Substitutions in a minibinder against tetratricopeptide repeat protein 12

The target is tetratricopeptide repeat protein 12 from Apocrita.

Target sequence: MEFAVEEKRKAVESLPADRNVTEEEFCNFMQRVTEVVRNERADTFKRIGNGAFGVGDFAKAVTYYGKALEQRKDSAVIWNNRALSYMRLGLYEKALQDCEWALKVNDSNIKALLNSAKCYAYLGNEEKRDEFIRLAKERVPKFSKYIQDFEETLKANPNDSEEIII

Starting binder sequence: MSSETVRKIIKSLIYALLRAFKTYPFSPEEQKEIGYRVFVLALKLLSYSGSDSVEEIYEAADEAKEEEEKEEEE

Co-folded model of the target and the binder:
Amino acid sequence: MEFAVEEKRKAVESLPADRNVTEEEFCNFMQRVTEVVRNERADTFKRIGNGAFGVGDFAKAVTYYGKALEQRKDSAVIWNNRALSYMRLGLYEKALQDCEWALKVNDSNIKALLNSAKCYAYLGNEEKRDEFIRLAKERVPKFSKYIQDFEETLKANPNDSEEIII
Amino acid sequence: MSSETVRKIIKSLIYALLRAFKTYPFSPEEQKEIGYRVFVLALKLLSYSGSDSVEEIYEAADEAKEEEEKEEEE
């Protein structure tokens, strides 16, 4: 009895419970098992943001797209949605930052390219406006007709809704 | 214990972890603590089959994620 207990205690104590777990190994595991939760939470916040956007509450849309981006940063859709919400609020520099993130996710994202051009047009930077239109034609030639129509509309007068008084 | 049996146990353990994370709003700190305990347990289970390959744990996690996603679609 005592020998059998001691042998089992030794076997339990000999388990490699203290195998060196590197931070990288654990982080890789955690990324895998939390991705589902983060993506689900991001989708929930995105849906709330979409609802706010649909009723014209762009400040609330920005807030909830921001919450979605806290959960995941690899969705160009969410970056674009927040950029568009910032544009509707007249916050073009913030919108450009989000377009840049969307392009880091997908450098051929046509929405981010054209929204960047529109933001630069509002900011009075015709050089950057034209650069992003050129990039859109180069990277997404499948939509060249749409991009051309967008360019013509943008150069004719991008918006007649409100003037910015400086 | 066979390596196939150990791998199935690890997959079931990770599947339960995924379900827990979806059904209860653990804090990030709580998720880390629970995840660490499951990860260490999975390593211990692998040692019974003579392995310490974390890739087998990652593969089991990916398989558990696929199974969990299929149940979500229903």
């Amino acid at each position: 009895m005592e020998f059998a207990v001691e042998e089992k205690r030794k076997a339990v104590e000999s388990l490699p419970a203290d195998r060196n777990v590197t931070e990288e190994e654990f982080c890789n595991f955690m990324q895998r098992v939390t991705e589902v939760v983060r993506n689900e939470r991001a989708d929930t916040f995105k849906r709330i943001g979409n609802g706010a956007f649909g009723v014209g509450d762009f400040a609330k849309a920005v807030t909830y797209y921001g919450k979605a981006l806290e959960q995941r940063k690899d969705s160009a859709v969410i970056w674009n949605n927040r950029a568009l919400s910032y544009m509707r609020l007249g916050l073009y520099e913030k919108a450009l930052q989000d377009c840049e993130w969307a392009l880091k996710v997908n450098d051929s994202n046509i929405k981010a390219l054209l929204n960047s051009a529109k933001c630069y047009a509002y900011l009075g930077n015709e050089e950057k406006r034209d650069e992003f239109i050129r990039l859109a034609k180069e990277r997404v030639p499948k939509f060249s007709k749409y991009i051309q129509d967008f360019e013509e509309t943008l150069k004719a007068n991008p918006n007649d809704s409100e003037e910015i008084i400086i | 214990m066979s390596s196939e049996t150990v791998r199935k146990i690890i997959k079931s353990l990770i599947y339960a972890l995924l379900r827990a994370f979806k059904t209860y709003p653990f804090s990030p700190e709580e998720q880390k603590e629970i995840g660490y305990r499951v990860f260490v347990l999975a390593l211990k289970l692998l040692s019974y089959s003579g392995s310490d390959s974390v890739e087998e744990i990652y593969e089991a996690a990916d398989e558990a994620k696929e199974e969990e996603e299929k149940e979500e679609e229903e």

Every effect comes from comparing predicted interfaces, so structures and outcomes alike are computed rather than measured.

What does Lys22Phe + Gln31Ser do to the starting binder? The pair is predicted to be harmful, so the start remains the template, the best design so far on which each trial builds. Lys22 in binder helix 1 forms a salt bridge with target Glu40, while Gln31 in helix 2 only grazes the target. Phenylalanine cannot supply that charge pairing, but the variant has no reliable modelled placement, leaving the cause uncertain.

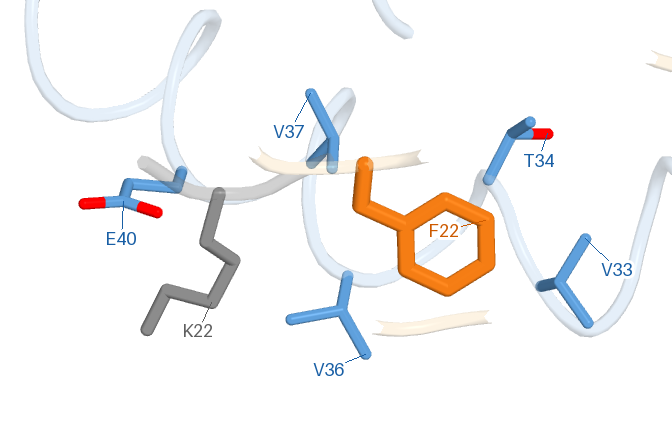
Lys22Phe is overlaid on the earlier pose, with the old side chain gray, the new one orange and target residues, including Val37 and Glu40, blue. These views use one predicted model apiece and draw its polar contacts as dashes; only those that persist from model to model count as bonds in the text.

How does Val40Met + Val54Arg fare? It is predicted to be harmful, and the template stays. Binder Val40 in helix 2 has no stable partner, and Val54 in helix 3 rests against target Glu25. Arginine might seem suited to that acidic neighbor, but the complex is too uncertain to show any pairing.

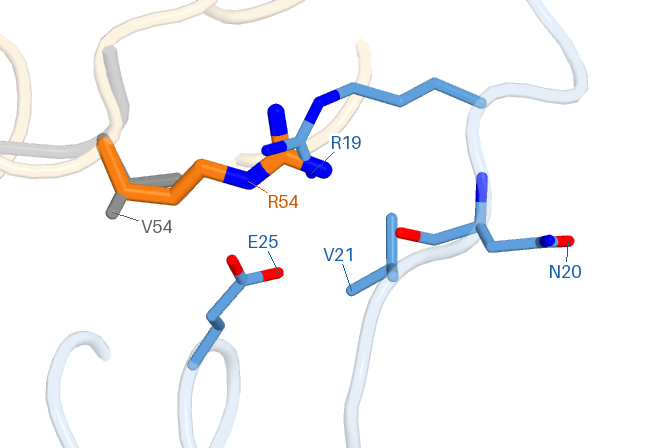
Val54Arg is overlaid on the earlier pose near target Arg19, Val21 and Glu25.

What follows from Tyr36Asp + Tyr58Arg? These substitutions are predicted to be harmful and are dropped. Binder Tyr36 in helix 2 lies against target Phe26. Tyr58 in helix 3 meets target Asn28, Phe29 and Arg32 and hydrogen bonds to the Glu25 backbone. The variant cannot be placed reliably, perhaps because charged groups are poor replacements for rings beside the target's phenylalanines.

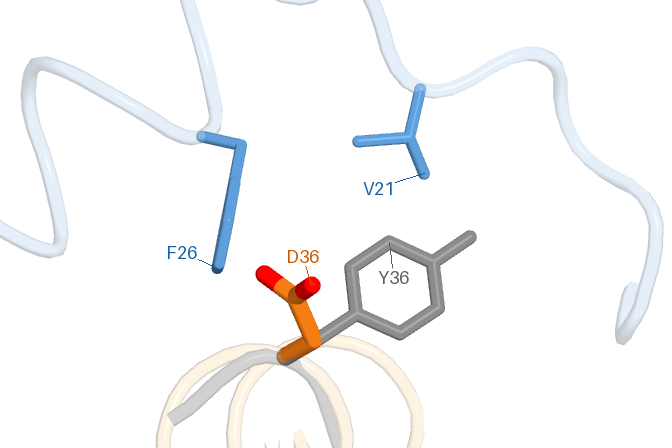
Tyr36Asp is overlaid on the earlier pose beside target Val21 and Phe26.

What happens with Lys22Ser + Val40Trp? The template is kept, as this pair is predicted to be harmful. Serine cannot reproduce the salt bridge to target Glu40, and tryptophan adds bulk where valine has no lasting contact. Either could matter, and there is no trustworthy arrangement to tell them apart.

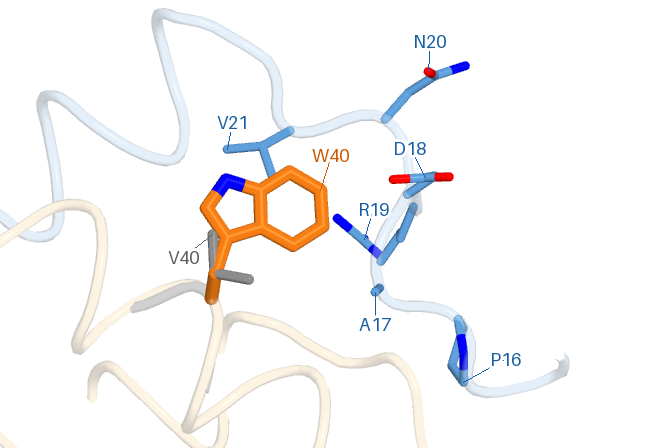
Val40Trp is overlaid on the earlier pose by the target stretch from Pro16 to Val21.

How does Lys32Ala + Tyr36Met compare? This helix 2 pair is predicted to be helpful and enters the template. Binder residue 32 only brushes target Phe26 and Met30, before and after. Met36 keeps the tyrosine's contact with target Phe26 and adds Val21, while binder Ala61 gains target Arg32. A flexible nonpolar chain may fit this patch better than a ring, though neither substitution is tested alone.

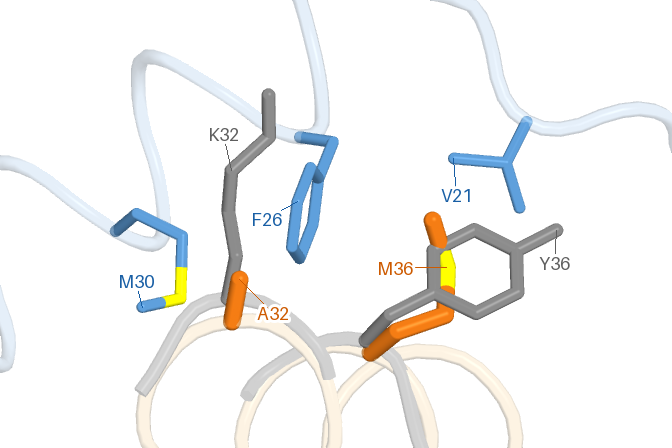
Tyr36Met and Lys32Ala appear with target Val21, Phe26 and Met30.

What is the effect of Tyr58Lys + Lys65Met? It is predicted to be very harmful, and neither helix 3 substitution is kept. The binder gives up both the ring against target Phe29 and the salt bridge from Lys65 to target Glu35. No dependable pose emerges, although a lysine near target Arg32 could plausibly add repulsion to those losses.

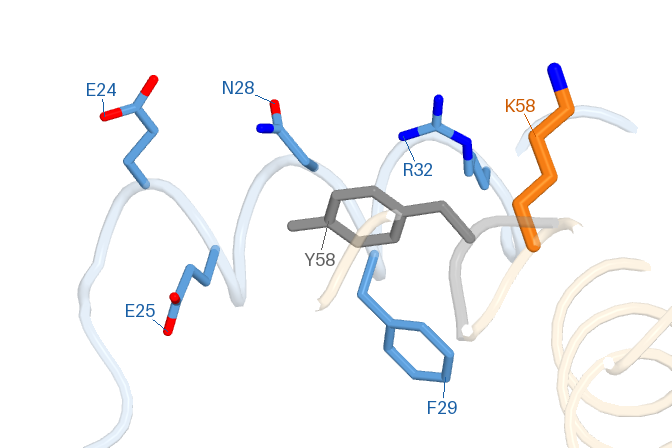
Tyr58Lys is overlaid on the earlier pose among target Glu25, Asn28, Phe29 and Arg32.

Where does Lys22Tyr + Gly35His lead? This combination is predicted to be strongly harmful, leaving the template as it is. Tyrosine removes the charge that pairs with target Glu40. Binder Gly35 in helix 2 skims target Phe26, Phe29 and Met30, where histidine may lack room, but the variant's placement is too doubtful to confirm crowding.

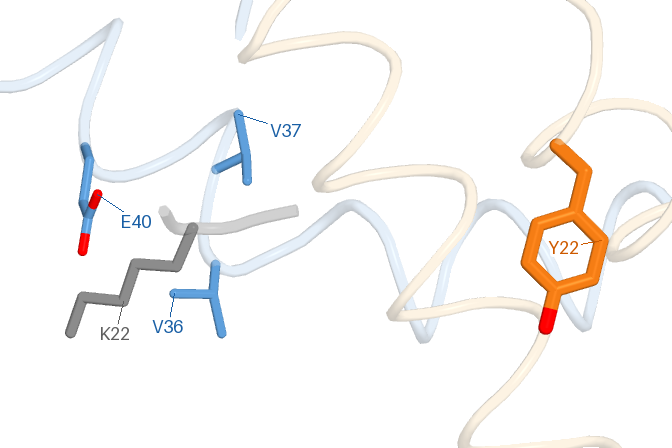
Lys22Tyr is overlaid on the earlier pose near target Val36, Val37 and Glu40.

What comes of Lys65Gly + Glu68Phe? The pair is predicted to be helpful and is carried forward. In helix 3, Gly65 forfeits the salt bridge to target Glu35, but Phe68 settles against target Val36 and Glu40, where glutamate hardly reached Val36. In helix 1, Leu18 gains target Val36 and Phe21 exchanges Thr34 for Met30 and Val37, while Ala61 in helix 3 loses target Arg32. Better coverage of nonpolar surface may outweigh the lost bridge.

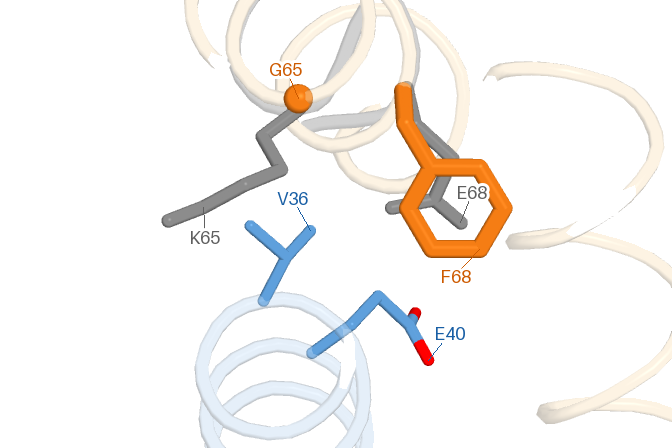
Lys65Gly and Glu68Phe appear with target Val36 and Glu40, the old binder overlaid on the new pose.

What does Phe21Ile + Asp52Asn + Glu72Arg change? The set is predicted to be harmless but no improvement, so it is not adopted. Ile21 keeps target Val37 and a backbone hydrogen bond to Arg41 but loses Met30 and Val33. In a binder loop, Asn52 loses the backbone hydrogen bond to target Arg19. In helix 3, Arg72 removes a like-charge encounter with target Glu40 and forms a salt bridge with Asp43. Gains and losses may cancel.

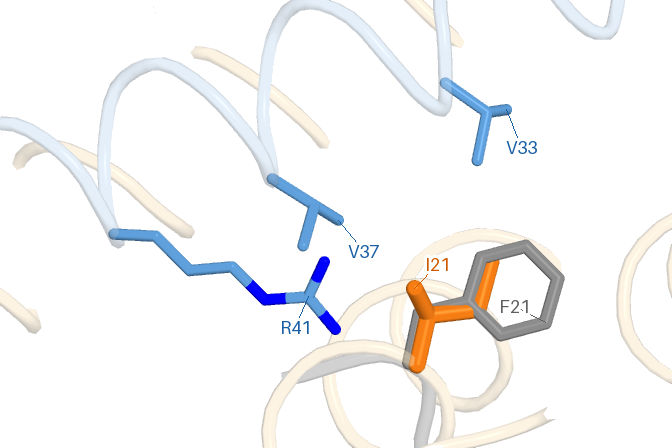
Phe21Ile appears with target Val33, Val37 and Arg41, the old binder overlaid on the new pose.

How does the design respond to Lys22Glu + Asp62Tyr? The change is predicted to be harmful and is set aside. Glu22 loses the salt bridge to target Glu40, and Tyr62 in helix 3 loses the one to target Arg32 without finding another partner. Binder Glu33 also ends up near the like charge of target Glu7. Poorer charge matching is a reasonable explanation.

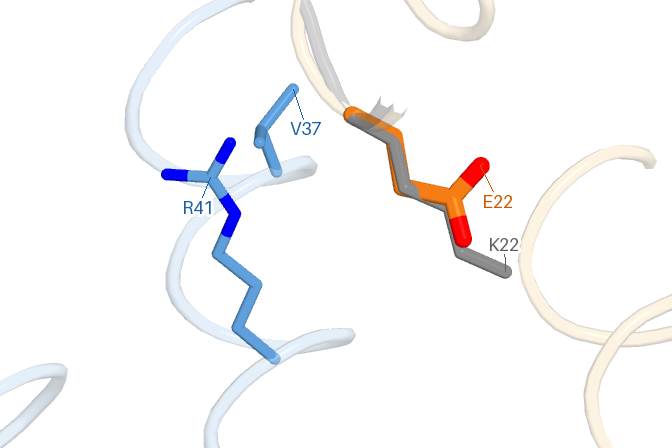
Lys22Glu appears with target Val37 and Arg41, the old binder overlaid on the new pose.

What about Phe39Thr + Ser47Phe + Glu73Asp? Together they are predicted to be very harmful, and the template stands. Binder Phe39 in helix 2 nestles among target Val21, Glu25, Phe26 and Phe29, whereas Ser47 in that helix and Glu73 in helix 3 have little or no contact. Losing the ring is the likeliest cause, though it is not isolated and the variant has no credible pose.

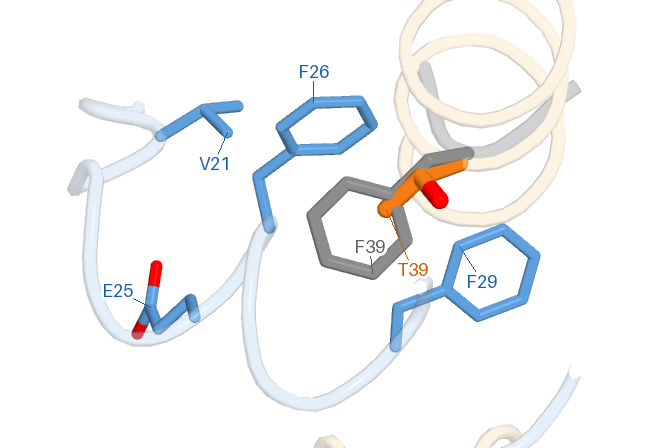
Phe39Thr is overlaid on the earlier pose among target Val21, Glu25, Phe26 and Phe29.

How does Leu17Met + Leu18Gln + Tyr58Phe turn out? It is predicted to be harmful and is discarded. In helix 1, Met17 retains target Phe29 and Val33, while Gln18 trades Val36 for Val37 and hydrogen bonds to the Val33 backbone. Phe58 preserves the ring contacts but loses the hydrogen bond to target Glu25. That loss, or the cost of placing a polar amide among valines, may be responsible.

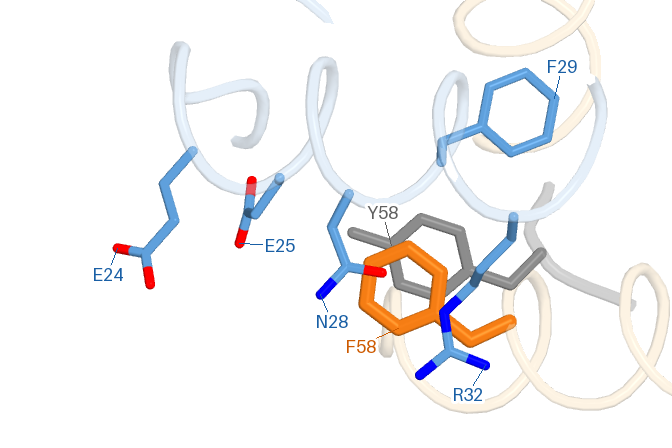
Tyr58Phe appears with target Glu25, Asn28, Phe29 and Arg32.

What results from Lys44Ile + Glu72Asp? The pair is predicted to be neutral, so the template is unchanged. Ile44 in helix 2 reaches target Ser14 and Leu15, where lysine had no regular partner, yet the added contact brings no evident benefit. Asp72, like the glutamate it replaces, holds a negative charge next to target Glu40.

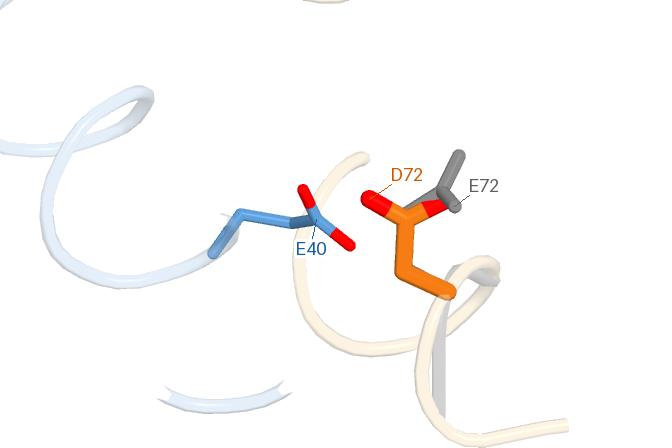
Glu72Asp appears with target Glu40, the old binder overlaid on the new pose.

What does Leu17Tyr + Leu18Phe do? These helix 1 substitutions are predicted to be harmful and are not retained. Tyr17 keeps target Val33 but loses Phe29, and Phe18 merely repeats leucine's contacts with Val33 and Val36. Nearby, binder Phe21 loses target Met30 and Val33, suggesting that the larger rings disturb their neighbor's fit.

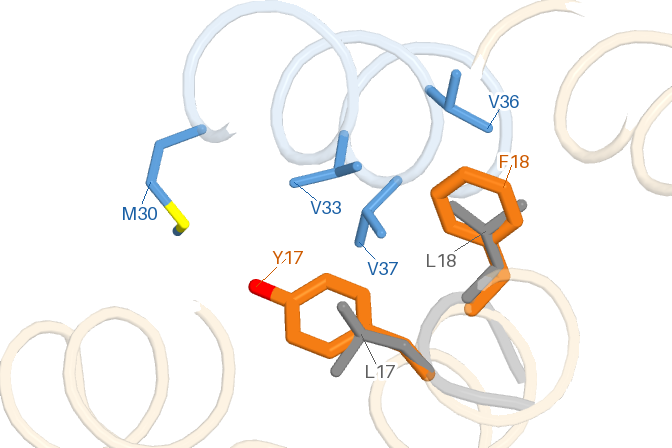
Leu18Phe and Leu17Tyr appear with target Met30, Val33, Val36 and Val37, the old binder overlaid on the new pose.

How does Leu18Ile + Glu33Arg fare? Predicted to be helpful, the pair joins the template. Ile18 holds target Val36 while releasing Val33. Arg33 in helix 2 lies against target Glu7, whereas glutamate had no consistent partner. Binder Phe21 also gains target Thr34, and Leu43 gains target Leu15. A positive side chain probably suits Glu7, but the credit cannot be divided.

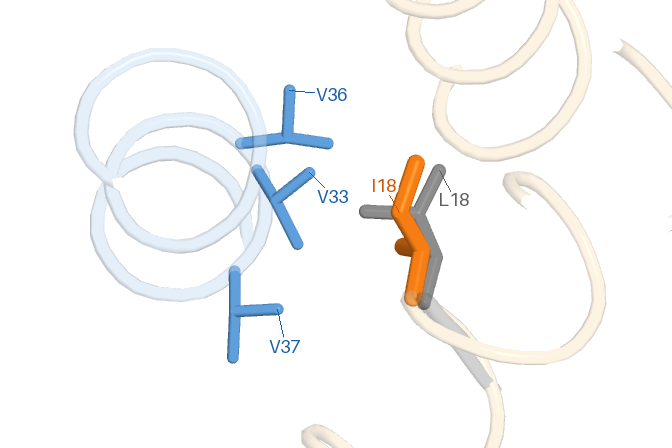
Leu18Ile appears with target Val33, Val36 and Val37, the old binder overlaid on the new pose.

What happens with Leu43Val + Tyr58Arg? This trial is predicted to be severely harmful, so the template holds. Val43 in helix 2 keeps target Arg19 and swaps Leu15 for Val21. Arg58 loses the tyrosine's hydrogen bond and packing, only grazing target Arg32. The binder shifts, and its Lys22 salt bridge to target Glu40 breaks, consistent with the ring helping to seat the whole interface.

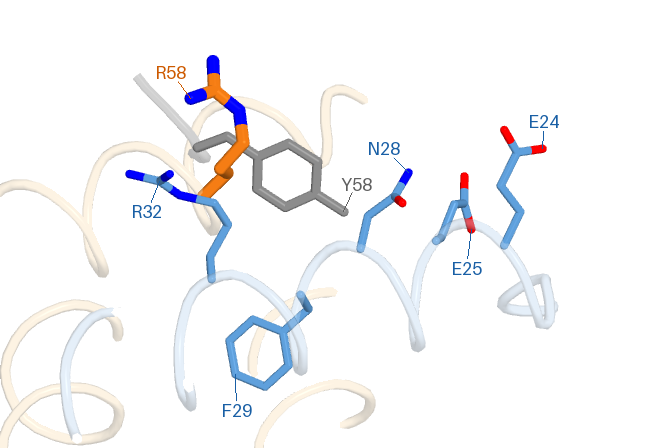
Tyr58Arg appears with target Glu25, Asn28, Phe29 and Arg32.

What follows from Leu17Gln + Lys22Leu + Glu72Arg? The set is predicted to be helpful, and all three pass into the template. Gln17 keeps target Val33 but loses Phe29. Leu22 gives up its salt bridge and lies against target Val37 and Glu40. Arg72 replaces a like charge beside Glu40 with a salt bridge, touches target Asp43 and makes a backbone hydrogen bond to Arg47. Binder Ala32 gains target Phe3, and Arg33 now bridges to target Glu7. Arg72 may take over the job of Lys22, which could explain why earlier trials removing that lysine fare differently.

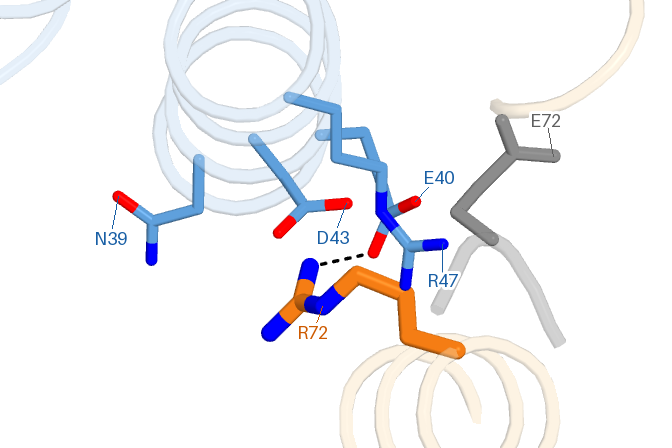
Glu72Arg appears with target Glu40, Asp43 and Arg47, the old binder overlaid on the new pose.

Where does Gln17Glu + Val40Trp + Tyr58Gln lead? It is predicted to be very harmful, and nothing carries over. The substitutions put a charge beside target Val33, greatly enlarge a valine that now contacts target Leu15, and remove the ring against target Phe29. Each is a plausible liability, but without a reliable pose the blame stays open.

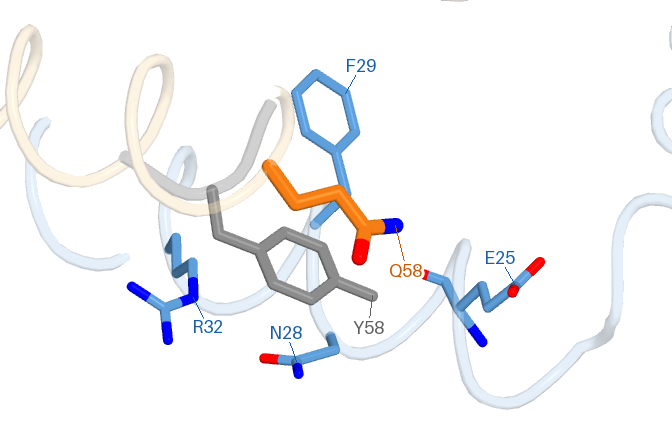
Tyr58Gln is overlaid on the earlier pose among target Glu25, Asn28, Phe29 and Arg32.

What is the effect of Leu43Asn + Tyr58Phe? It is predicted to be harmless, with no clear gain, and the template remains. Asn43 exchanges target Leu15 and Arg19 for Val21, while binder Ala32 loses target Phe3, Met36 loses Ala11 and Arg33 loses its bridge to Glu7. Phe58 lacks the hydrogen bond but rests on target Glu25, Asn28, Phe29 and Arg32, suggesting that the ring matters more than the hydroxyl. The contacts do not explain why the other losses cost so little.

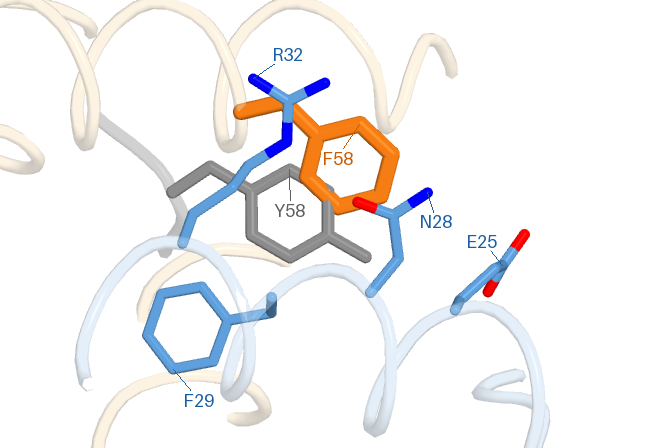
Tyr58Phe appears beside target Glu25, Asn28, Phe29 and Arg32.

The best design overall is the template carrying Leu17Gln + Leu18Ile + Lys22Leu + Lys32Ala + Glu33Arg + Tyr36Met + Lys65Gly + Glu68Phe + Glu72Arg. It is predicted to be far better than the start, and its interface is modelled with confidence.

Final binder sequence: MSSETVRKIIKSLIYAQIRAFLTYPFSPEEQARIGMRVFVLALKLLSYSGSDSVEEIYEAADEAGEEFEKEREE

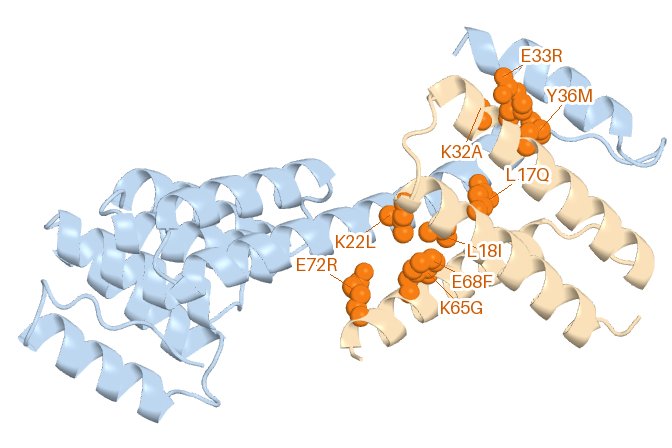
The whole final complex shows the target in pale blue and the binder in pale orange, with side chains that differ from the start as orange spheres.

The predictions favor a binder that covers target Phe26, Phe29, Val33, Val36 and Val37 with mostly nonpolar side chains. Aromatic rings at binder positions 39 and 58 appear central, with tyrosine or, in one setting, phenylalanine serving at 58. Binder Ile14 and Ile57 also meet target Phe29, though neither is varied. Around them, the favored design uses flexible methionine at 36, aliphatic residues at 18 and 22, and phenylalanine at 21 and 68.

Around this nonpolar patch, the predictions favor complementary charges: binder Arg33 for target Glu7, binder Asp62 for target Arg32, and a positive partner for target Glu40, supplied by either Lys22 or Arg72. They disfavor combinations that put arginine, lysine or glutamine at binder position 58, threonine at 39, aspartate at 36, histidine at 35, larger residues at 40, or rings at both 17 and 18, as well as those leaving target Glu40 unpaired. Because every trial changes several residues, each single-position preference remains an inference.